An arginine on a loop of alanine racemase from a Hydrogenedentes bacterium stood out in the target site: the starting 75-residue minibinder met it with salt bridges, hydrogen bonds and side-chain packing. Every statement about binding below rests on calculation, with both structures and outcomes computed rather than measured.

Target sequence: MQMASPTRAIVDLAAYSHNLSVVQRLIPRNCAIQAVVKADGYGHGAIPVARRAVEYGVEMLGVATVNEGIALREAGITAPILVLGQPPPDGLIAAVVHDLRLMISDTSAAERVGEHARRANKVLPIHCKIDSGMGRQGFDIDSVTAELEYLTRISNIDIEGIATHFPVADAPDDDFTLNQIRLFKQLLRQLDKIGIPYETAHAANSAAIINYPTSAFDMVRPGLMTYGVWPTGNRPEGVALHPALRWEARITLVKELEAGSSVGYGRTYKSENHMRAAVIPVGYADGYKYGLGNRADVLIRGKRCPVRGSVSMDQIVVDVSEVQNVSAGDTAVLVGTDGNEWISVEELAERAQTVPYDILTGIGPRVERVYVN

Starting binder sequence: MEETLEEFLERLAELYENGYGKNGLIRILSFFLKNNRKGISVYFEDDESAERDFKNEEEYERFKELAKKLIKELS

Backbone model:
């Protein structure tokens, strides 16, 4: 019997389903959803999240790597899976073997996939990524039509999707993003006119679903929104996301500190008065960001209690002077609701001077995941 | 007067023919038939759009039959 972890990430799968329904309401009625479950479901656990997405009825799952896709297949998931990052050449055969769709950025990768699929007696669907101005992955938009015509002649692959990506979609009314949308629309119009076969065009991440609704095309790729975290400061009226994550820990020690006591490594906090302190067994090794020292709150018995001193590798110290009857074993809420108080992932990201993705994906393996609803 | 399913499909087809061609129309209708969505929305350049919710299963099934017929005619 394994001892329970002193800290837990409680994942509410009903909240996850609710957030998928919000995405569905914001996109065109025939637009498909590719639920992005990369980075272990943004720290929530890829397998339970992916199963819930499939039960909800999403058309596709998005992962970052072939190994992430294999893990889902080994867990019995048979839904379409797209690997969003082009793997190194030795990863292409594993994708074919495990029936993983690949995002492809050049003709050389497509040729290798075709050869592997031919040897496996399969036809592998691929998605062709278009570089519409980012200068990173993707076919060059100025020459891609000729390259796609070539790809139609490669045996054992199907061009299932045409895709691009918007690196600054979190900024509404941005001319760069608007130009990317225009260029992608023009390309799709040209491909349709000359008869290049494909099923879906997709470009929009969570931020673009909110800020650029005309960029949905045939499929959207929401990640952050599905976990109940806002991808942008622009929050549409009448739209509510339900946070899927609650992060809590159990207090290990409550002690009294005399006036003038220092707290934590480097003595970055010195109390003016007598202070009751709670020690919480969560530190930066668990993903509680170092930058939260002296900047964040924790909820204990329905009250906001400030983090005092630096975040240690395995522990933080919280001022509970304003809280009655705190004892070892009491719950401290790092993310979530406690009484009338709430600490969001967005708040922690702001306090740590980082992004919500970093908070979520940084939650370490010592934090037990517990699934509810 | 409310737009009939036939009128909606005709308007959708006209939007596609004016600049996108029959292959684009075939593709979007084929994609609609593949998915289990109870509505269709398409957004074009210049703020043109075509949107329709299907009120019930009967209307949805009838639109699917109209879409299949049009695909066959265009093919």
């Amino acid at each position: 019997m394994q001892m329970a972890s002193p800290t837990r990430a409680i994942v509410d799968l009903a909240a996850y389903s609710h957030n998928l329904s919000v995405v569905q309401r914001l996109i065109p009625r025939n637009c498909a959803i590719q639920a992005v479950v990369k980075a272990d479901g943004y720290g929530h656990g890829a397998i339970p999240v992916a199963r819930r997405a499939v039960e909800y009825g999403v058309e596709m799952l998005g992962v970052a790597t072939v190994n992430e896709g294999i893990a889902l297949r080994e867990a019995g998931i048979t839904a379409p899976i797209l690997v969003l990052g082009q793997p190194p050449p030795d990863g292409l055969i594993a994708a074919v073997v495990h029936d993983l769709r690949l995002m492809i950025s050049d003709t050389s990768a497509a040729e290798r996939v075709g050869e592997h699929a031919r040897r496996a007696n399969k036809v592998l669907p691929i998605h062709c990524k278009i570089d519409s101005g980012m200068g990173r992955q993707g076919f060059d938009i100025d020459s891609v039509t000729a390259e796609l015509e070539y790809l139609t002649r490669i045996s054992n692959i199907d061009i299932e999707g045409i895709a691009t990506h918007f690196p600054v979609a979190d900024a509404p009314d941005d001319d760069f993003t608007l130009n990317q949308i225009r260029l992608f629309k023009q390309l799709l119009r040209q491909l349709d006119k000359i008869g290049i076969p494909y099923e879906t065009a997709h470009a929009a991440n969570s931020a673009a679903i909110i800020n650029y609704p005309t960029s949905a095309f045939d499929m959207v790729r929401p990640g952050l929104m599905t976990y109940g975290v806002w991808p942008t400061g622009n929050r549409p009226e009448g739209v509510a996301l339900h946070p899927a994550l609650r992060w809590e820990a159990r207090i290990t020690l409550v002690k009294e500190l005399e006036a003038g006591s220092s707290v934590g490594y480097g003595r970055t906090y010195k109390s003016e008065n007598h202070m009751r302190a709670a020690v919480i067994p969560v530190g930066y090794a668990d993903g509680y960001k170092y930058g939260l020292g002296n900047r964040a709150d924790v909820l204990i018995r329905g009250k906001r209690c400030p983090v005092r001193g630096s975040v240690s590798m395995d522990q933080i110290v919280v001022d509970v002077s304003e809280v009655q009857n705190v004892s070892a074993g009491d719950t401290a809420v790092l993310v979530g609701t406690d009484g009338n108080e709430w600490i969001s992932v967005e708040e922690l990201a702001e306090r740590a001077q980082t992004v919500p993705y970093d908070i979520l994906t940084g939650i370490g393996p010592r934090v037990e995941r517990v699934y509810v609803n | 007067m409310e737009e009939t399913l036939e009128e909606f499909l005709e308007r959708l087809a006209e939007l596609y023919e004016n600049g996108y061609g029959k292959n684009g129309l075939i593709r979007i209708l084929s994609f609609f038939l593949k998915n289990n969505r109870k509505g269709i929305s398409v957004y074009f350049e210049d703020d043109e759009s075509a949107e329709r919710d299907f009120k019930n299963e009967e209307e949805y099934e009838r639109f699917k039959e109209l879409a299949k017929k049009l695909i066959k005619e265009l093919s």

That arginine, R29, lay in the target's P28–A32 loop. The site also included acidic residues (E59, D192, E199 and D218) and a helical arginine, R189. Each mutant was made from, and compared with, the best design so far, called the parent. All replacements were in the binder.

## Mutant 1

G24P and K34E in helix 2 were combined with R52K in strand 2. K34 had formed a salt bridge with target E199, while G24 and R52 grazed target D192 and R29, respectively. The predicted binding verdict was strongly unfavorable. No reliable pose emerged. Proline may have distorted the helix, and glutamate may have repelled E199.

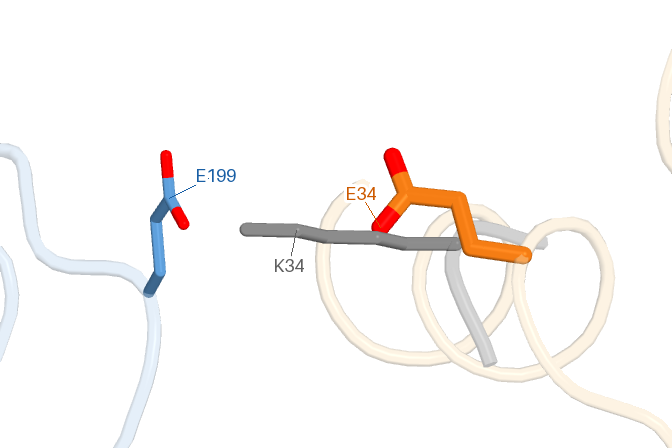
K34E beside target E199, with the old side chain gray, the new one orange and the target blue. In every panel, a dashed line is a polar contact in that particular model; only those that persist from model to model count as bonds in the text.

## Mutant 2

The replacements were G19A in helix 1, R37K in a loop and S41T in strand 1. The G19 backbone had hydrogen-bonded to target R189, R37 had engaged target R29–C31 and E59, and S41 had contacted target P28–N30. This mutant was expected to bind about as tightly as the parent, which was retained.

A19 only brushed R189, and K37 and T41 lost the R29 contacts while keeping the rest. Binder R27 gained a hydrogen bond to the target E199 backbone, and binder K34 a salt bridge with target E160, perhaps offsetting those losses.

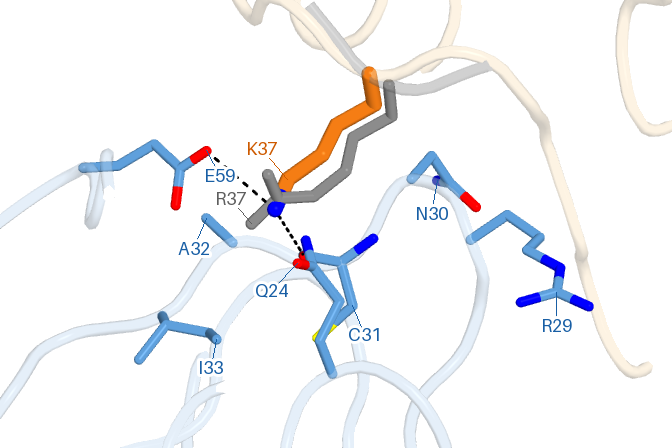
R37K with target Q24, R29–I33 and E59.

## Mutant 3

G19A was joined by the loop replacements K38R and E45D. G19 had hydrogen-bonded to target R189, E45 had formed a salt bridge with it, and K38 had no lasting partner. Predicted affinity stood above the parent's, and all three replacements were carried forward.

Both bonds to R189 disappeared, and R38 remained free, so the local contacts did not explain the gain. Elsewhere, binder K34 paired with target E160, and binder N35 and E51 settled against target E59 and R29, suggesting a small shift in fit.

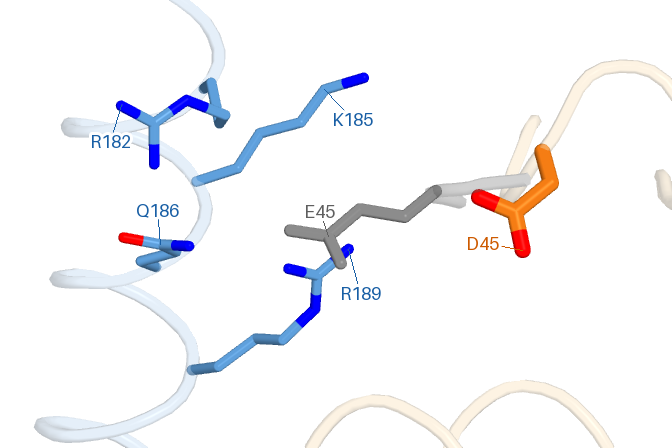
E45D with target R182, K185, Q186 and R189.

## Mutant 4

I28F in helix 2 accompanied R37K and S41T. I28 had lightly touched target N30 and D218, R37 had engaged target N30, C31 and E59, and S41 had lain along target P28–N30. For modelled binding, the set was highly beneficial, and this mutant became the parent.

F28 rested against N30, K37 added a hydrogen bond to target Q24, and T41 kept the hydrogen bonds involving backbone atoms. Binder G39 gained a backbone-to-backbone bond with N30, although binder I40, Y43 and E51 lost packing. Since R37K and S41T had appeared in the neutral mutant 2, the larger aromatic side chain plausibly contributed, but the backgrounds differed and its effect was not isolated.

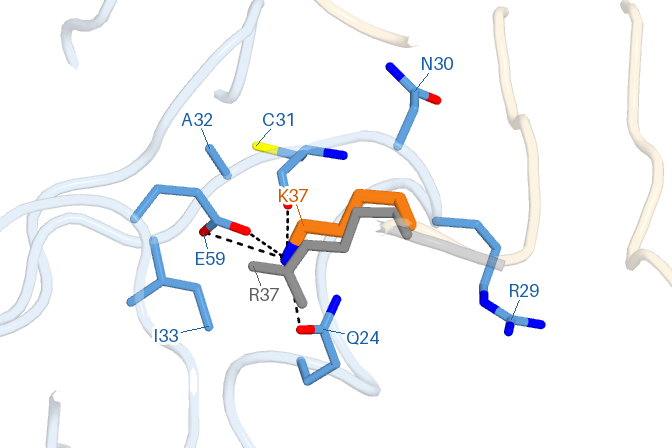
R37K among target Q24, R29–I33 and E59.

## Mutant 5

N35Y altered a loop residue lying against target E59, while Y60V and K68R altered helix 3 residues without steady target contacts. The mutant was predicted to be a weaker binder than the parent. Y35 still met E59, but binder F31 lost its packing with target A32 and E199. The bulky tyrosine may have displaced F31, or Y60V may have loosened the binder's fold.

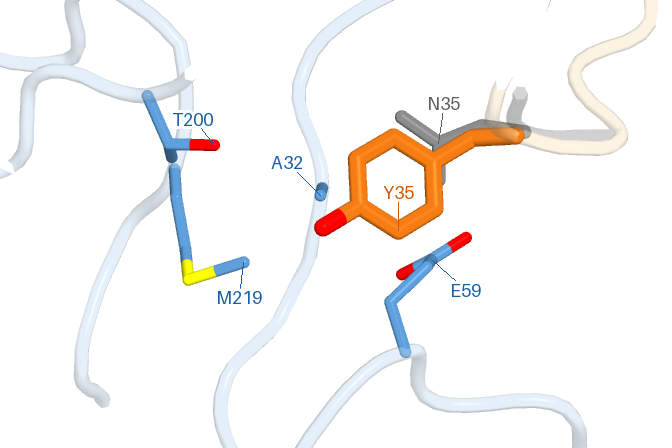
N35Y with target A32, E59, T200 and M219.

## Mutant 6

F31Y and K34H in helix 2 came with R38E. F31 had nestled among target A32, E199, T200 and D218, K34 had paired with target E160 and E199, and R38 had skimmed target R29. The computed verdict on binding was strongly unfavorable.

Y31 hydrogen-bonded to T200 but left A32, H34 had no steady partner, and binder G39 lost its bond to target N30. E38 gained a salt bridge with R29. The new polar contacts apparently could not repay the losses, including the salt bridges that a shorter, mostly neutral histidine did not sustain.

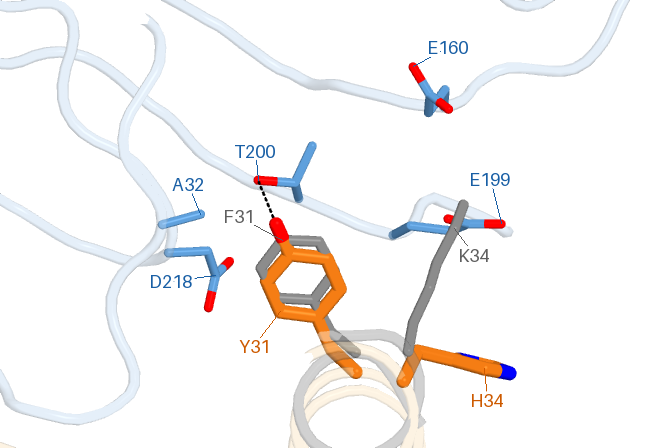
F31Y and K34H with target A32, E160, E199, T200 and D218.

## Mutant 7

T4S near the N terminus, N18E in helix 1 and K68R in helix 3 replaced residues with no persistent target contact. The mutant was expected to bind about as tightly as the parent and was not adopted. E18 only grazed target K193, consistent with all three positions lying outside the main interface.

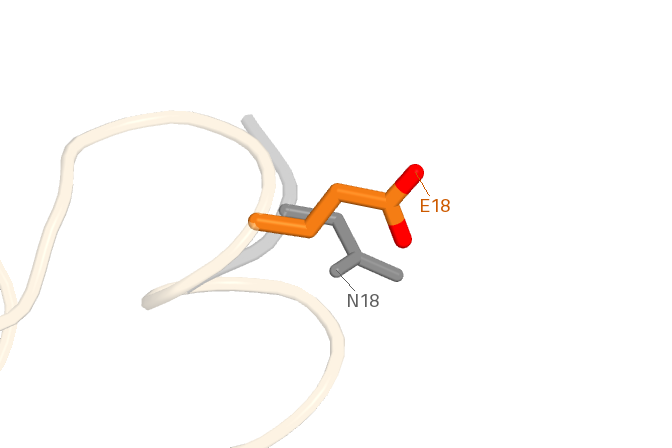
N18E, with no target residue near enough to be drawn.

## Mutant 8

R27E in helix 2 was combined with G39L and I40F in strand 1. R27 had formed salt bridges with target D192 and D218, hydrogen-bonded to target Y198 and lain against Y198 and E199. G39 had bonded to the target N30 backbone, and I40 had brushed target R29 and N30. Predicted affinity fell far below the parent's. No dependable complex was obtained. Charge repulsion at the aspartates was a likely cause, though larger strand residues may also have crowded the target loop.

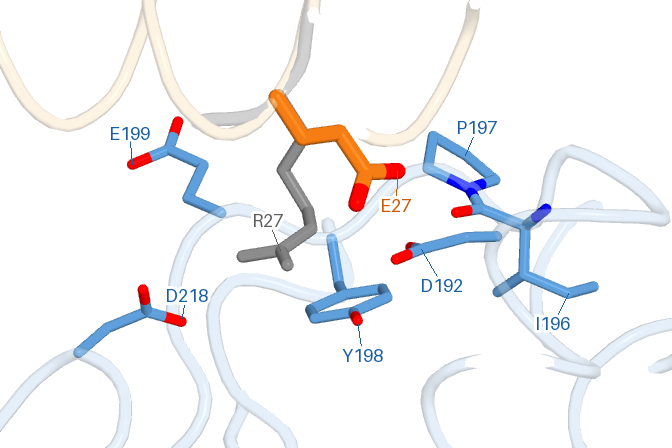
R27E laid onto the parent's pose, with target D192, I196–E199 and D218.

## Mutant 9

A19Y, R27G and G39Q were made together. A19 had skimmed target R189, R27 had bridged target D192 and D218, and G39 had bonded to target N30. For predicted binding, the combination was very harmful. The binder could not be placed with confidence. Glycine at 27 removed the charged side chain and may have destabilized helix 2, although the other replacements could have contributed.

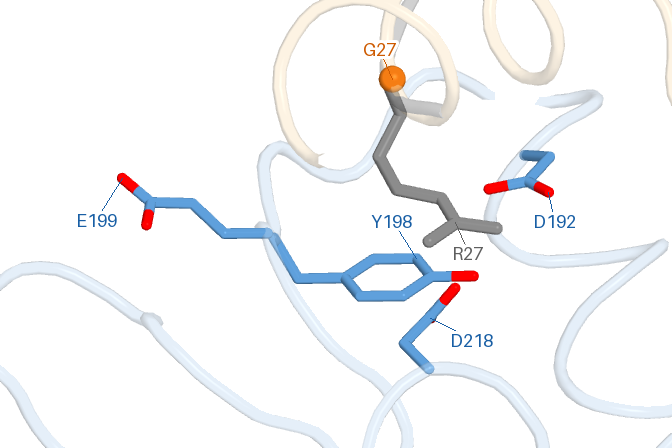
R27G laid onto the parent's pose, with target D192, Y198, E199 and D218.

## Mutant 10

R27F, F28I and R38Q changed, respectively, the partner of target D192 and D218, the ring against target N30 and a marginal contact with target R29. The mutant was modelled as a far weaker binder than the parent. Its pose was uncertain. Phenylalanine at 27 offered bulk without the charge needed for salt bridges, and restoring isoleucine at 28 probably reduced packing.

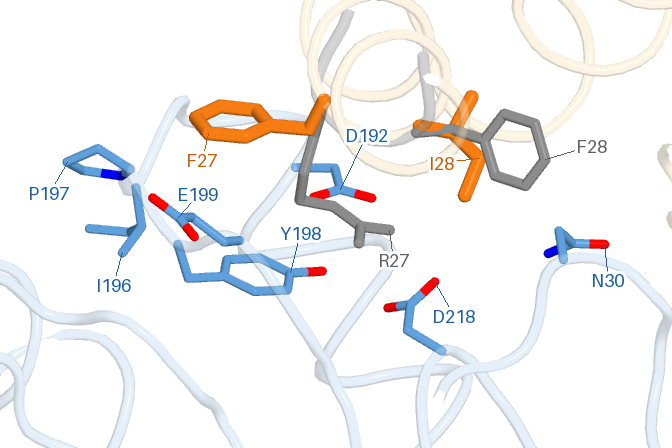
R27F and F28I laid onto the parent's pose, near target N30, D192, Y198 and D218.

## Mutant 11

F28N and D45S accompanied D53F in strand 2. In this parent, F28 had leaned on target N30, while D45 and D53 formed salt bridges with target R189 and R29, respectively. The predicted binding verdict was heavily unfavorable. No trustworthy pose was found, perhaps because aromatic packing and acidic partners for both arginines were removed at once.

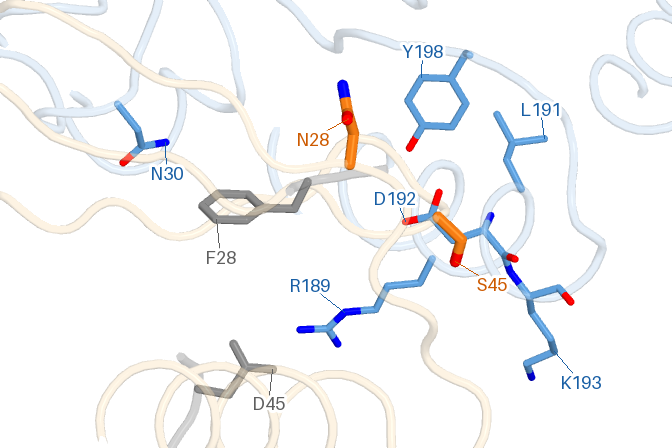
F28N and D45S laid onto the parent's pose, near target N30, R189, D192 and Y198.

## Mutant 12

K37T, R38I and T41I altered the segment facing the target loop. K37 had engaged target Q24, N30, C31 and E59, R38 had grazed target R29, and T41 had contacted target P28–N30. The mutant was expected to bind much more weakly than the parent. Its placement remained unresolved. Threonine at 37, short and uncharged, probably could not reach lysine's partners, and isoleucine at 41 lacked a hydroxyl for hydrogen bonding.

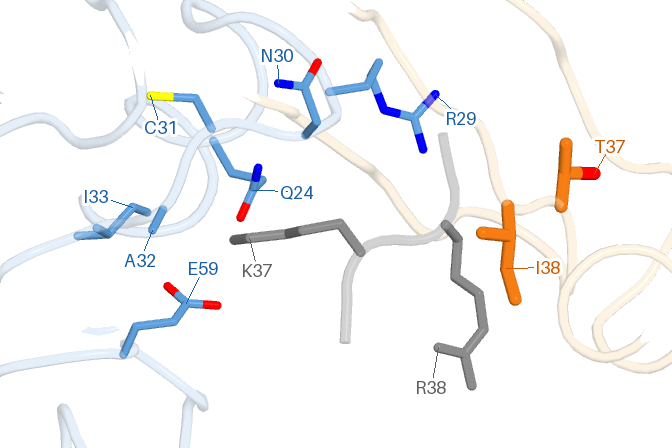
K37T and R38I laid onto the parent's pose, with target Q24, R29–I33 and E59.

## Mutant 13

R27L, K37S and D53S each replaced a charged residue. R27 had paired with target D192 and D218, K37 with target E59, and D53 with target R29. Computed affinity stood far below the parent's. No convincing pose remained, plausibly because charge pairing was stripped from several parts of the interface together.

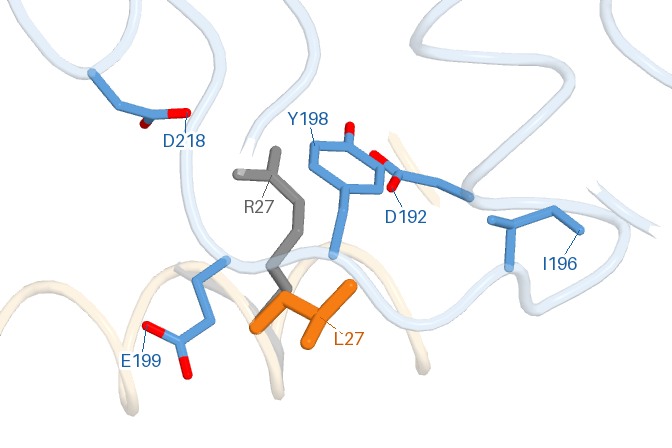
R27L laid onto the parent's pose, with target D192, I196, Y198, E199 and D218.

## Mutant 14

N23D in helix 2 came with N35H and D53E. N23 had hydrogen-bonded to the target D192 backbone and touched target G195, N35 had adjoined target E59, and D53 had paired with target R29. For modelled binding, the set was harmful.

H35 and E53 kept their partners, and R29 gained contacts. However, D23 lost the backbone bond, and binder R27 lost its hydrogen bond to target Y198. Aspartate lacks asparagine's amide donor and probably suited this acidic neighborhood poorly.

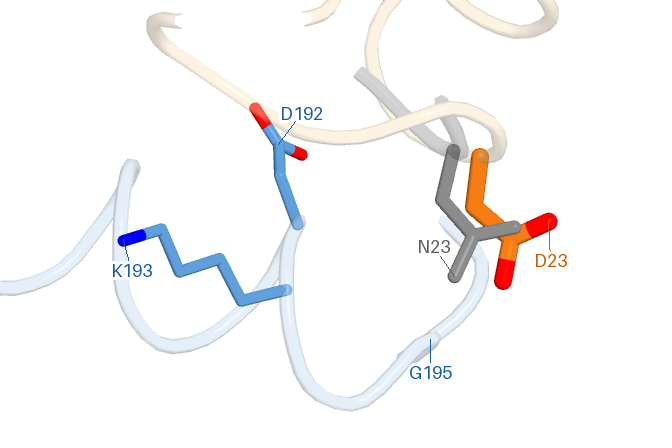
N23D with target D192, K193 and G195.

## Mutant 15

A19V, N23F and R27K were combined. A19 had brushed target R189, N23 had bonded to the target D192 backbone, and R27 had engaged target D192, Y198, E199 and D218. The mutant was predicted to be a far weaker binder than the parent.

K27 still lay against Y198 and E199 but made none of arginine's salt bridges or hydrogen bonds, and F23 lost the backbone bond. New contacts from binder V19 and Y20 did not compensate. Positive charge alone seemed insufficient at 27, where arginine's broad guanidinium group could serve several partners, although N23F confounded the comparison.

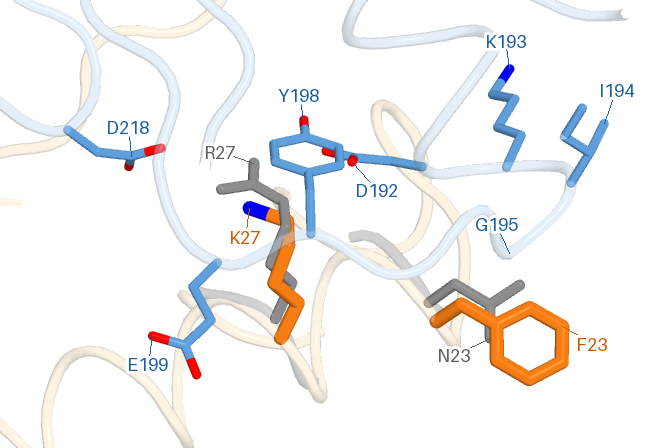
R27K and N23F with target D192–G195, Y198, E199 and D218.

## The resulting design

Mutant 4 was the best design overall, carrying G19A, I28F, R37K, K38R, S41T and E45D. Its interface was confidently modelled, and its predicted binding far exceeded that of the starting design.

Final binder sequence: MEETLEEFLERLAELYENAYGKNGLIRFLSFFLKNNKRGITVYFDDDESAERDFKNEEEYERFKELAKKLIKELS

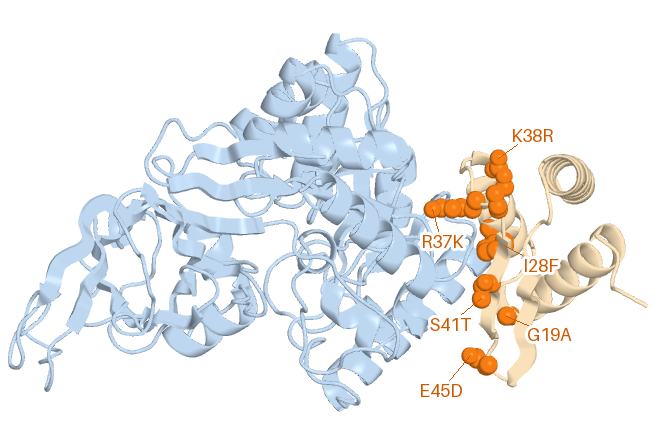
The final complex, with the target pale blue, the binder pale orange and side chains differing from the start as orange spheres.

The predictions favored a binder whose helix 2 offered arginine at 27 to target D192 and D218, lysine at 34 to target E160 and E199, a hydrogen-bond donor at 23, and phenylalanines at 28 and 31 for packing. Along the target loop, they favored a long cation at 37, glycine at 39 and a small hydroxyl side chain at 41. Acidic residues at 45 and 53 complemented target R189 and R29.

Because replacements came in groups, these preferences remained inferences. The predictions argued most consistently against replacing binder R27, even with lysine. They also disfavored sets that removed the charge at 34 or 37, removed the donor at 23, put proline in helix 2 or added bulk at 35 or 39.